The target is the bacterial UPF0434 protein Dret_0718.

Target sequence: MSINKELLDLLACPQCKGELEPTGAEDGLICHSCAVVYPVEDGIPVMLIDEAVSLSDWEAGKRRKHP

Starting antibody Fv, numbered sequentially along each chain: VH: QVQLVQSGAEVKKPGSSVKVSCKASGGTLSDSVVSWVRQAPGQGLEWMGWIIVNIDLTNYAQKFQGRVIITADESSNTAYMELNSLKSEDTAVYYCAKRDLRKEYDSSGYPLRRKEIWGQGTMVTVSS VL: DIVLTQTPLSLPVSLGDQASISCRSSQSPLSNGGEISLHWYLQKPGQSPKLLIYKASNRASGVPDRFSGSGSGTDFTLKISRVEAEDLGVYFCSQAGYGGRTTFGAGTKLELK

Predicted structure:
Amino acid sequence: MSINKELLDLLACPQCKGELEPTGAEDGLICHSCAVVYPVEDGIPVMLIDEAVSLSDWEAGKRRKHP
Amino acid sequence: QVQLVQSGAEVKKPGSSVKVSCKASGGTLSDSVVSWVRQAPGQGLEWMGWIIVNIDLTNYAQKFQGRVIITADESSNTAYMELNSLKSEDTAVYYCAKRDLRKEYDSSGYPLRRKEIWGQGTMVTVSS
Amino acid sequence: DIVLTQTPLSLPVSLGDQASISCRSSQSPLSNGGEISLHWYLQKPGQSPKLLIYKASNRASGVPDRFSGSGSGTDFTLKISRVEAEDLGVYFCSQAGYGGRTTFGAGTKLELK
Repeated sequence: MSINKELLDLLACPQCKGELEPTGAEDGLICHSCAVVYPVEDGIPVMLIDEAVSLSDWEAGKRRKHP
Repeated sequence: QVQLVQSGAEVKKPGSSVKVSCKASGGTLSDSVVSWVRQAPGQGLEWMGWIIVNIDLTNYAQKFQGRVIITADESSNTAYMELNSLKSEDTAVYYCAKRDLRKEYDSSGYPLRRKEIWGQGTMVTVSS
Repeated sequence: DIVLTQTPLSLPVSLGDQASISCRSSQSPLSNGGEISLHWYLQKPGQSPKLLIYKASNRASGVPDRFSGSGSGTDFTLKISRVEAEDLGVYFCSQAGYGGRTTFGAGTKLELK
């Protein structure tokens, strides 16, 4: 389950105000301009700049802080 | 330490509106999702909607779409729920609840267990 | 919306008993990335609900280890290994995976025999 299209159309990157693209698993929202991913948890986008994961880390399987 | 304090009980007539406030202290709503949940007397819990405060994004339950407006004022650290066109069936205790979107970590770098903070509830009585 | 069905609706116990509460969902309550979005709350008499278990099996902050959650697919269980007086009240399961919209079960009242 993921953010529906209506909610996605209302979202913008909190840093650059650019468009966001869902990840393949729809567990994140990509801002290509800032090269970061904002996680989506329990259907809630975590739209906080300092909680974003770099796109390269995300693609390597890294997430918001781990042991 | 973080607390949510809701506005006082209200008695309303059918067809009117109510606006319940939910003020946070000891923490900011700006980094939170705030949910509104109601409970009719002797009944279970019914989710009404949430707001992601920093981006002003709302999501409403289908049952309440068109009648509920959830807002937040970051400067006063207060969330609001307004319910329009009240009916007797809207008589309930209305709760706000928040969850931080930030993850907090212990000294070893492991995520702390999830916390949710609930307000004390606001009784809204709708009677003719 | 996902319908959550709790059984039993009332569970009479003696203190020290083990208690078990079931929550069945109409479809798997999965969030983004396939994560289970099934949670448990306790509402003690005269109080606001409090989160007990999140994502099926994780205890929330301050919740004693006598509470445990389990389950997968559509069938979920909350267990209390030894019921204490402070555990009495109504238990709700919830899910928040589908479109970010929460639904609750009808509740299970844990009460003294």

All structures and binding outcomes here are computational predictions, and none has been measured.

In the first trial, the VH I55P+T58L change decreases the binder's predicted affinity for the target. Both positions lie in CDR-H2. Proline still rests against target M47, as isoleucine did, and VH position 58 only grazes target L7 with either side chain. However, neighbouring VH N54 loses its hydrogen bond to the backbone of target M47. A small shift in the loop may be responsible, though either replacement could cause it. The starting design remains the incumbent, the best design so far.

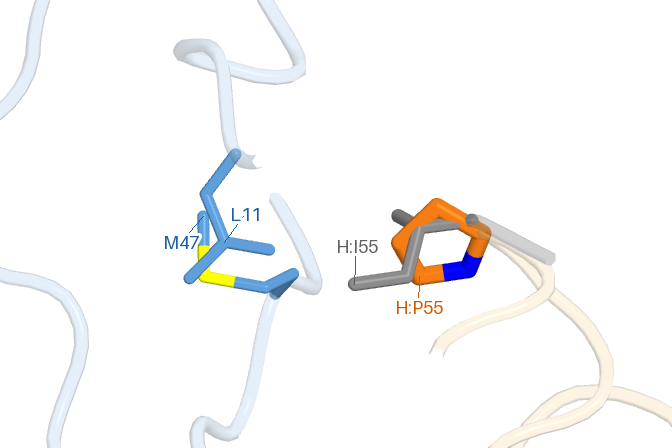
VH I55P near target L11 and M47, with the old side chain gray, the new one orange and target residues blue. Here and below, any dashes link polar atoms that lie close in one sampled model; some don't hold up in repeat predictions, and the text doesn't count them.

Once VH I52L + VL N32S is made, the binder is expected to grip the target more tightly than the incumbent does. The CDR-H2 leucine keeps isoleucine's contacts with target I44 and P45. In CDR-L1, asparagine hydrogen-bonded to the target backbone at E26 and G43, whereas the shorter serine bonds to it at V40. Elsewhere, VH W50 reaches target L7 and VH R99 gains a salt bridge to target E41, suggesting that the loops settle more favorably. Both replacements are carried forward.

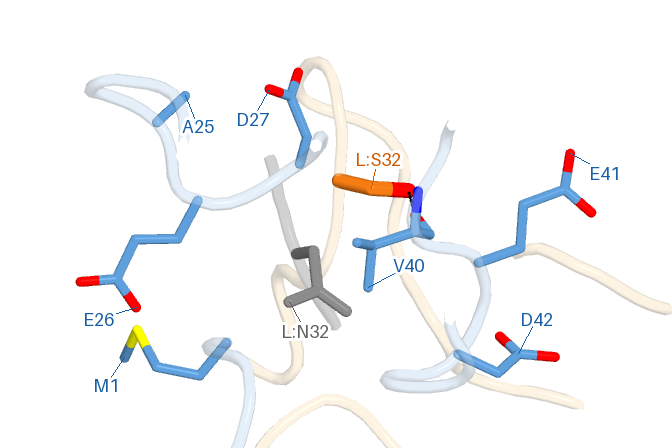
VL N32S among target E26, D27 and V40.

The VH G109V + VL G100L pair severely compromises predicted affinity. In CDR-H3, valine loses glycine's faint contact with target H66 and P67. In CDR-L3, leucine presses against target L7 and G43, where glycine only skimmed the surface. Added contact need not help: the bulk may displace other residues, and VH W50 does lose target L7. Since both glycines change together, the cost cannot be assigned to either, and the pair is dropped.

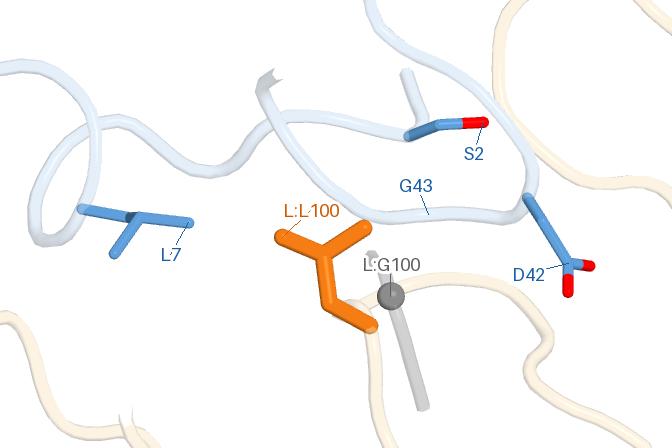
VL G100L beside target S2, L7, D42 and G43.

If the binder takes on VH I55V + VL S32F, its engagement with the target is predicted to be impaired. Valine retains the contact with target M47. Phenylalanine lies against target D27, V40 and E41, but cannot supply serine's hydrogen bond to the V40 backbone, and VH R99 loses its salt bridge to target E41. An aromatic ring plausibly suits this acidic patch less than a small hydroxyl group does, although the shorter valine may contribute. The incumbent stays.

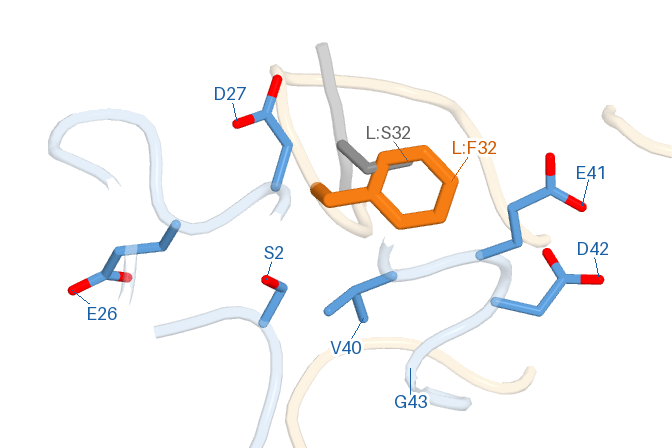
VL S32F beside target D27, V40 and E41.

The VH Y105F+G109Q variant binds the target about as well as the incumbent, according to the prediction. Within CDR-H3, phenylalanine settles against target K65 and H66, whereas tyrosine only brushed target R64. Glutamine, like the glycine before it, hardly reaches the target's C-terminal end. Extra packing along this tail seems to offer little, and neither replacement is kept.

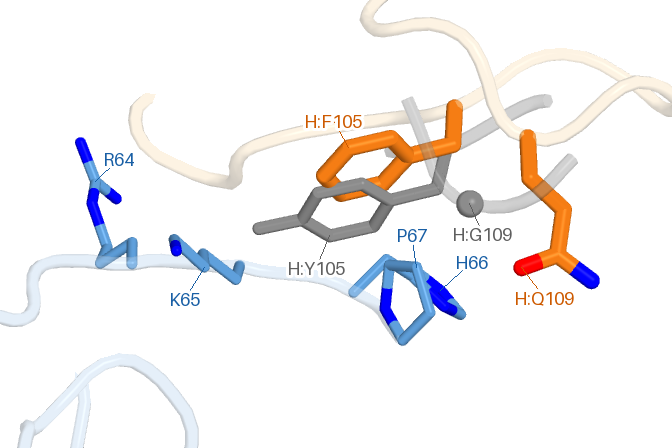
VH Y105F+G109Q alongside target R64, K65, H66 and P67.

The VH I55P + VL A96R change leaves predicted affinity essentially unaltered. Proline again contacts target M47. The CDR-L3 arginine sits against target D42 as alanine did, without forming a salt bridge, while VL H39 loses its hydrogen bond to that aspartate. Placing opposite charges near each other does not ensure that they pair. Proline at VH 55 appears tolerable in this setting, but the incumbent is retained.

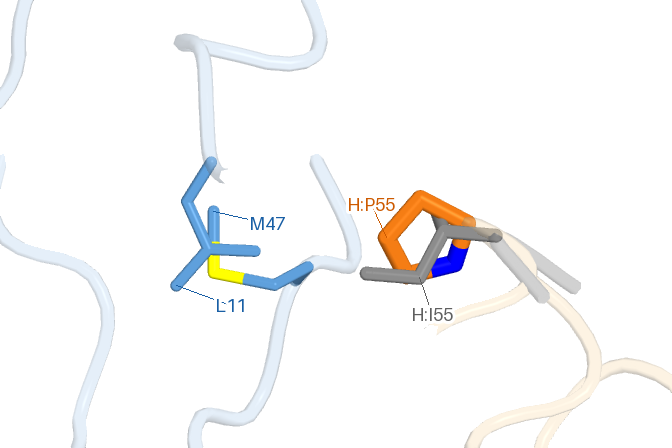
VH I55P with target L11 and M47.

With VH R99G made, the binder is expected to hold the target more loosely than the incumbent does. This CDR-H3 arginine forms salt bridges with target E41 and D42, and glycine has no lasting contact in its place. Because the replacement comes alone, the inference is fairly direct: a long, positive side chain helps engage these adjacent acids. The arginine stays.

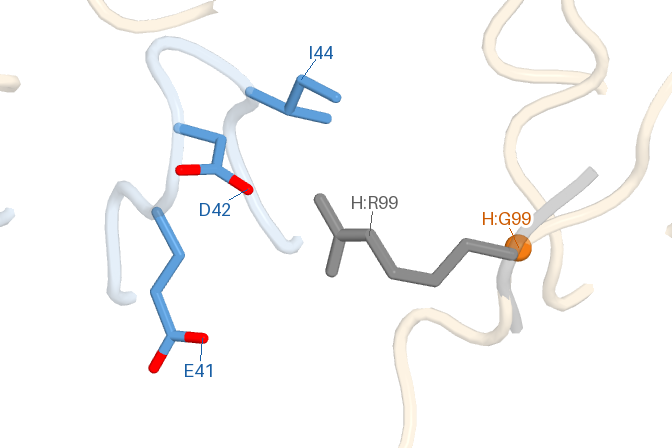
VH R99G near target E41, D42 and I44.

The VH V33P+G109V pair sharply reduces predicted affinity. No reliable bound arrangement emerges, so there are no new contacts to interpret. In the incumbent, VH V33 of CDR-H1 lies against target I44, and proline could disturb that hydrophobic contact or the backbone supporting it. Yet VH G109V has now appeared in two heavily penalized pairs and may share the blame. Both replacements are discarded.

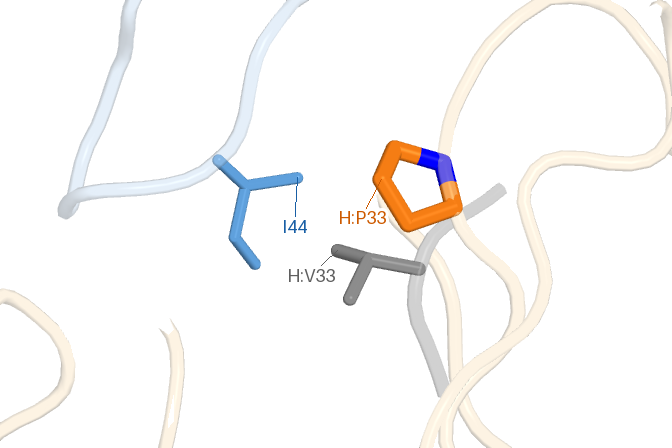
VH V33P and target I44.

If the binder takes on VH K103E, its modelled engagement with the target is enhanced. The CDR-H3 lysine paired with target E41, but in the starting design it also sat near the like charge of target R64. Glutamate forms a salt bridge with that arginine and keeps the backbone hydrogen bond to target E51. Meanwhile, VH R114 picks up target E41. The charge reversal thus appears to gain a partner without leaving the old one unattended, and it joins the incumbent.

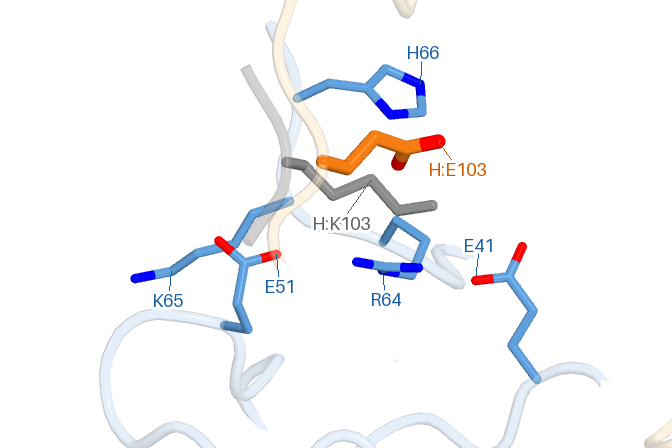
VH K103E among target E41, E51 and R64.

The VH D31V variant is predicted to bind the target less well. At this CDR-H1 position, both aspartate and valine touch target L48, so a hydrophobic side chain might seem the natural fit. However, VH R102 loses its contact with target L48 and its salt bridge to target D50, and VH R99 parts from target E41. These indirect losses may outweigh any local benefit. Valine is not adopted.

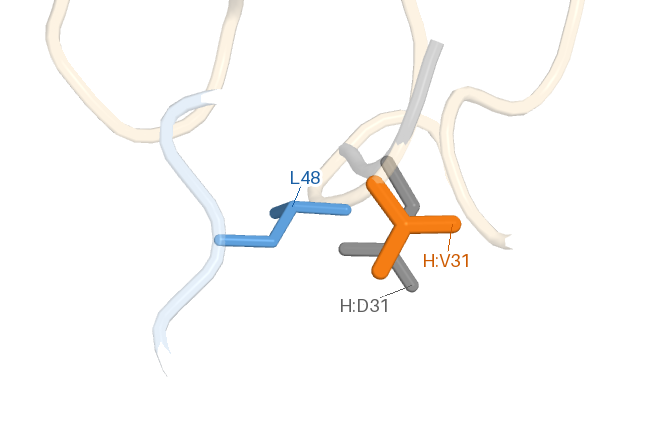
VH D31V next to target L48.

The VH D31Y + VL Y98L change makes little difference to computed affinity. Tyrosine takes over the contact with target L48, and the CDR-L3 leucine grazes target M1 much as its predecessor did. VH R102 again loses target L48 and D50, but now VH L101 gains target I44 and VL G99 makes a backbone hydrogen bond with target M1. Gains and losses may roughly cancel, and the incumbent stands.

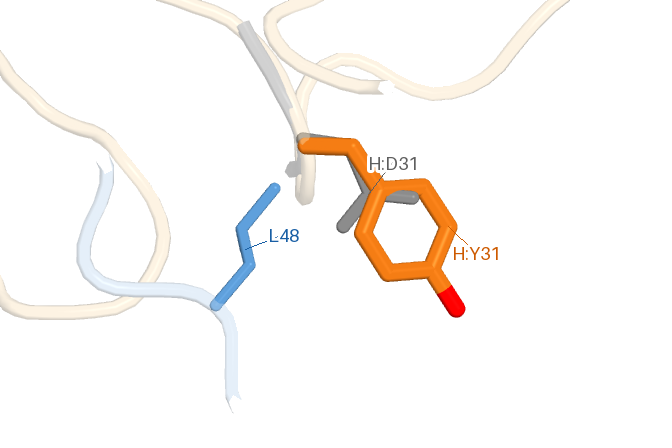
VH D31Y next to target L48.

Once VL G33F+G100L is made, the binder is expected to grip the target far more loosely. Phenylalanine in CDR-L1 contacts target A25 and D27, but glycine's backbone hydrogen bond with A25 disappears. Leucine in CDR-L3 meets target N4, L7 and G43, and VL S37 loses its hydrogen bond to target D42. The glycines probably allow a close approach that large side chains obstruct. Both pairs containing VL G100L fare very poorly, though neither isolates it. This pair is rejected too.

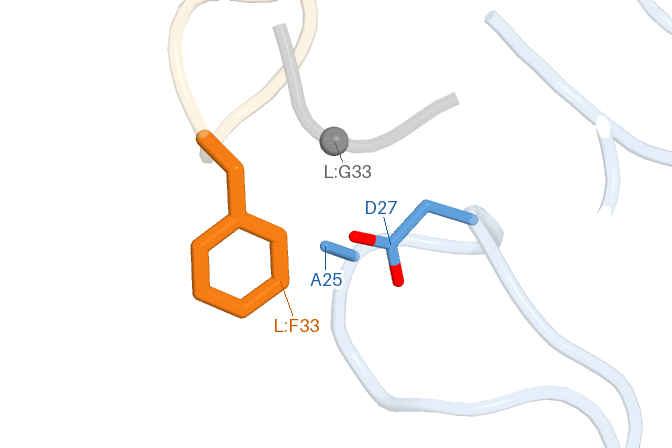
VL G33F beside target A25 and D27.

The VH R102F + VL R101K pair greatly compromises predicted affinity. The CDR-H3 arginine lay against target L48 and formed salt bridges with target D50 and E51, while phenylalanine keeps only packing with E51. VH Y105 also loses a hydrogen bond to the backbone of target K65. The CDR-L3 replacement preserves the charge at a position that scarcely reaches target N4, so the lost VH salt bridges are the likelier cause. Neither replacement is kept.

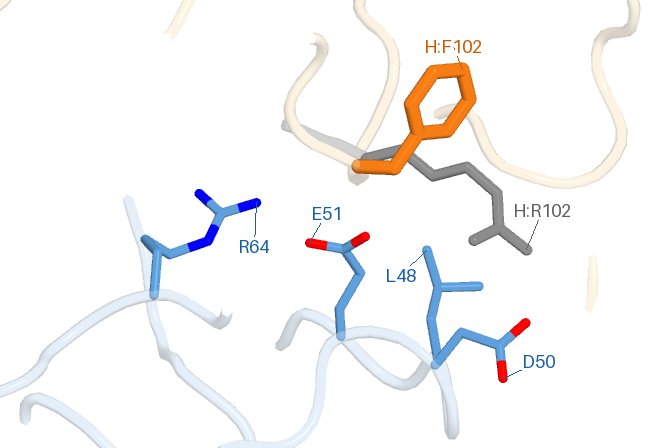
VH R102F among target L48, D50, E51 and R64.

If the binder takes on VL R101G, its engagement with the target is predicted to be preserved. Arginine had only glancing contact with target N4 and E6, and glycine has no steady contact at all. That the whole side chain is dispensable supports the inference that VH R102F drove the previous loss. With no gain, the incumbent is unchanged.

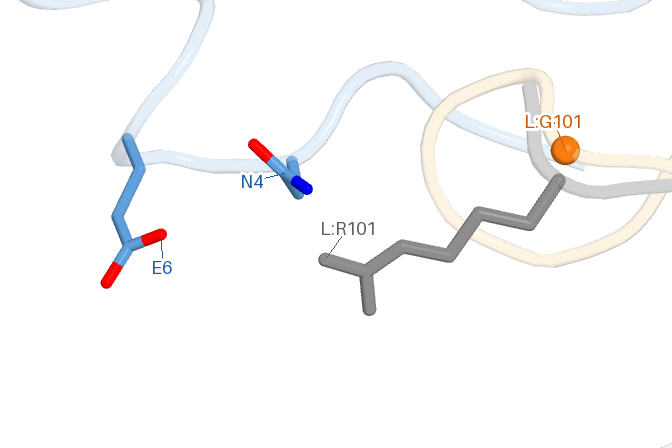
VL R101G near target N4 and E6.

The VH D31I + VL Y98P variant is predicted to bind the target better. Isoleucine offers a hydrophobic surface to target L48 in place of aspartate, while proline only brushes target M1 and S2. Adjacent VL G99 gains a backbone hydrogen bond with target S2, and VH L101 regains target V46. Proline may shape CDR-L3 favorably. Unlike the valine and tyrosine variants at VH 31, this one also keeps the salt bridge from VH R102 to target D50. The credit cannot be divided, and both replacements are carried forward.

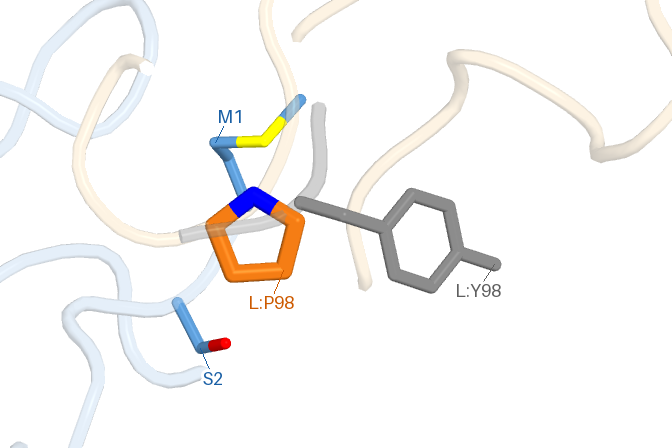
VL Y98P beside target M1 and S2.

The VH L52I+Y110N change does not appreciably alter predicted affinity. Restoring isoleucine in CDR-H2 preserves the packing with target I44 and P45, while asparagine in CDR-H3 gives up only a faint contact with target H66. Either isomer seems to serve at VH 52, which hints that VL N32S mattered more in their shared trial. The incumbent holds.

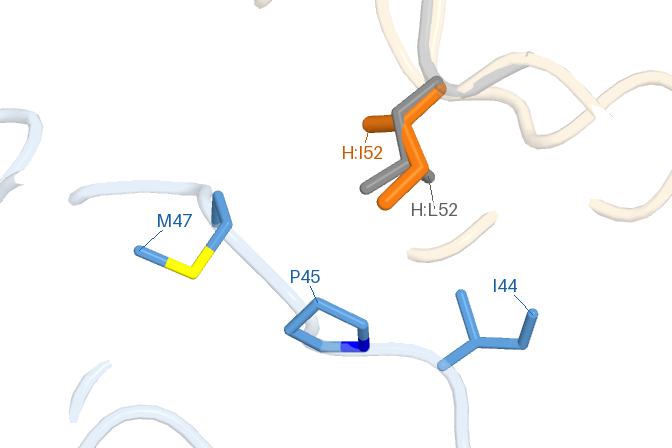
VH L52I near target I44, P45 and M47.

The best design overall carries VH D31I+I52L+K103E and VL N32S+Y98P, and its predicted binding is far better than that of the starting design.

Final sequence: VH: QVQLVQSGAEVKKPGSSVKVSCKASGGTLSISVVSWVRQAPGQGLEWMGWILVNIDLTNYAQKFQGRVIITADESSNTAYMELNSLKSEDTAVYYCAKRDLREEYDSSGYPLRRKEIWGQGTMVTVSS VL: DIVLTQTPLSLPVSLGDQASISCRSSQSPLSSGGEISLHWYLQKPGQSPKLLIYKASNRASGVPDRFSGSGSGTDFTLKISRVEAEDLGVYFCSQAGPGGRTTFGAGTKLELK

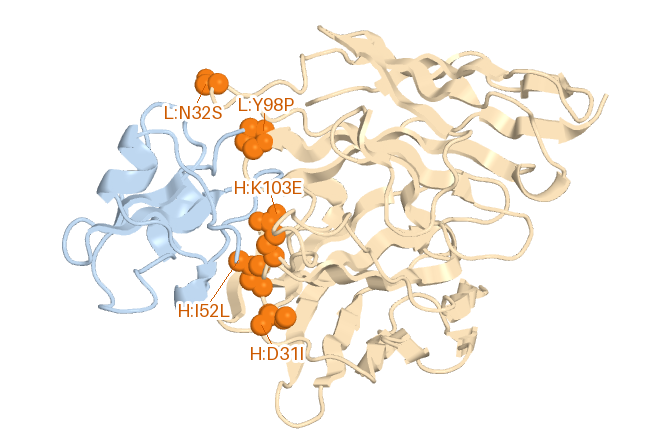
The final complex, with the target pale blue, the binder pale orange and side chains that differ from the start shown as orange spheres.

The predictions favor a binder that combines hydrophobic packing with locally matched charges. VH V33, W50 and L52 gather around target I44, VH I55 covers target M47, and VH L57 meets target L7, L10 and L11. Opposite target L48, isoleucine at VH 31 is favored together with VL P98, but hydrophobicity alone is insufficient there, as valine shows. For charge, the predictions favor arginine at VH 99 and 114 facing the acidic patch at target E41 and D42, arginine at VH 102 facing target D50, and glutamate at VH 103 facing target R64.

In VL, they favor small residues close to the target: serine at 32 and glycine at 33 and 100, the last making a backbone hydrogen bond with target G43 in the final model. VL S37 and H39 add hydrogen bonds to target D42. Peripheral VH 105, VH 110 and VL 101 appear tolerant but yield no gain. The changes to avoid, as far as the predictions and often paired replacements can tell, are removing the arginine at VH 99 or 102, combining proline at VH 33 with valine at VH 109, and crowding the small VL positions with bulky hydrophobic side chains.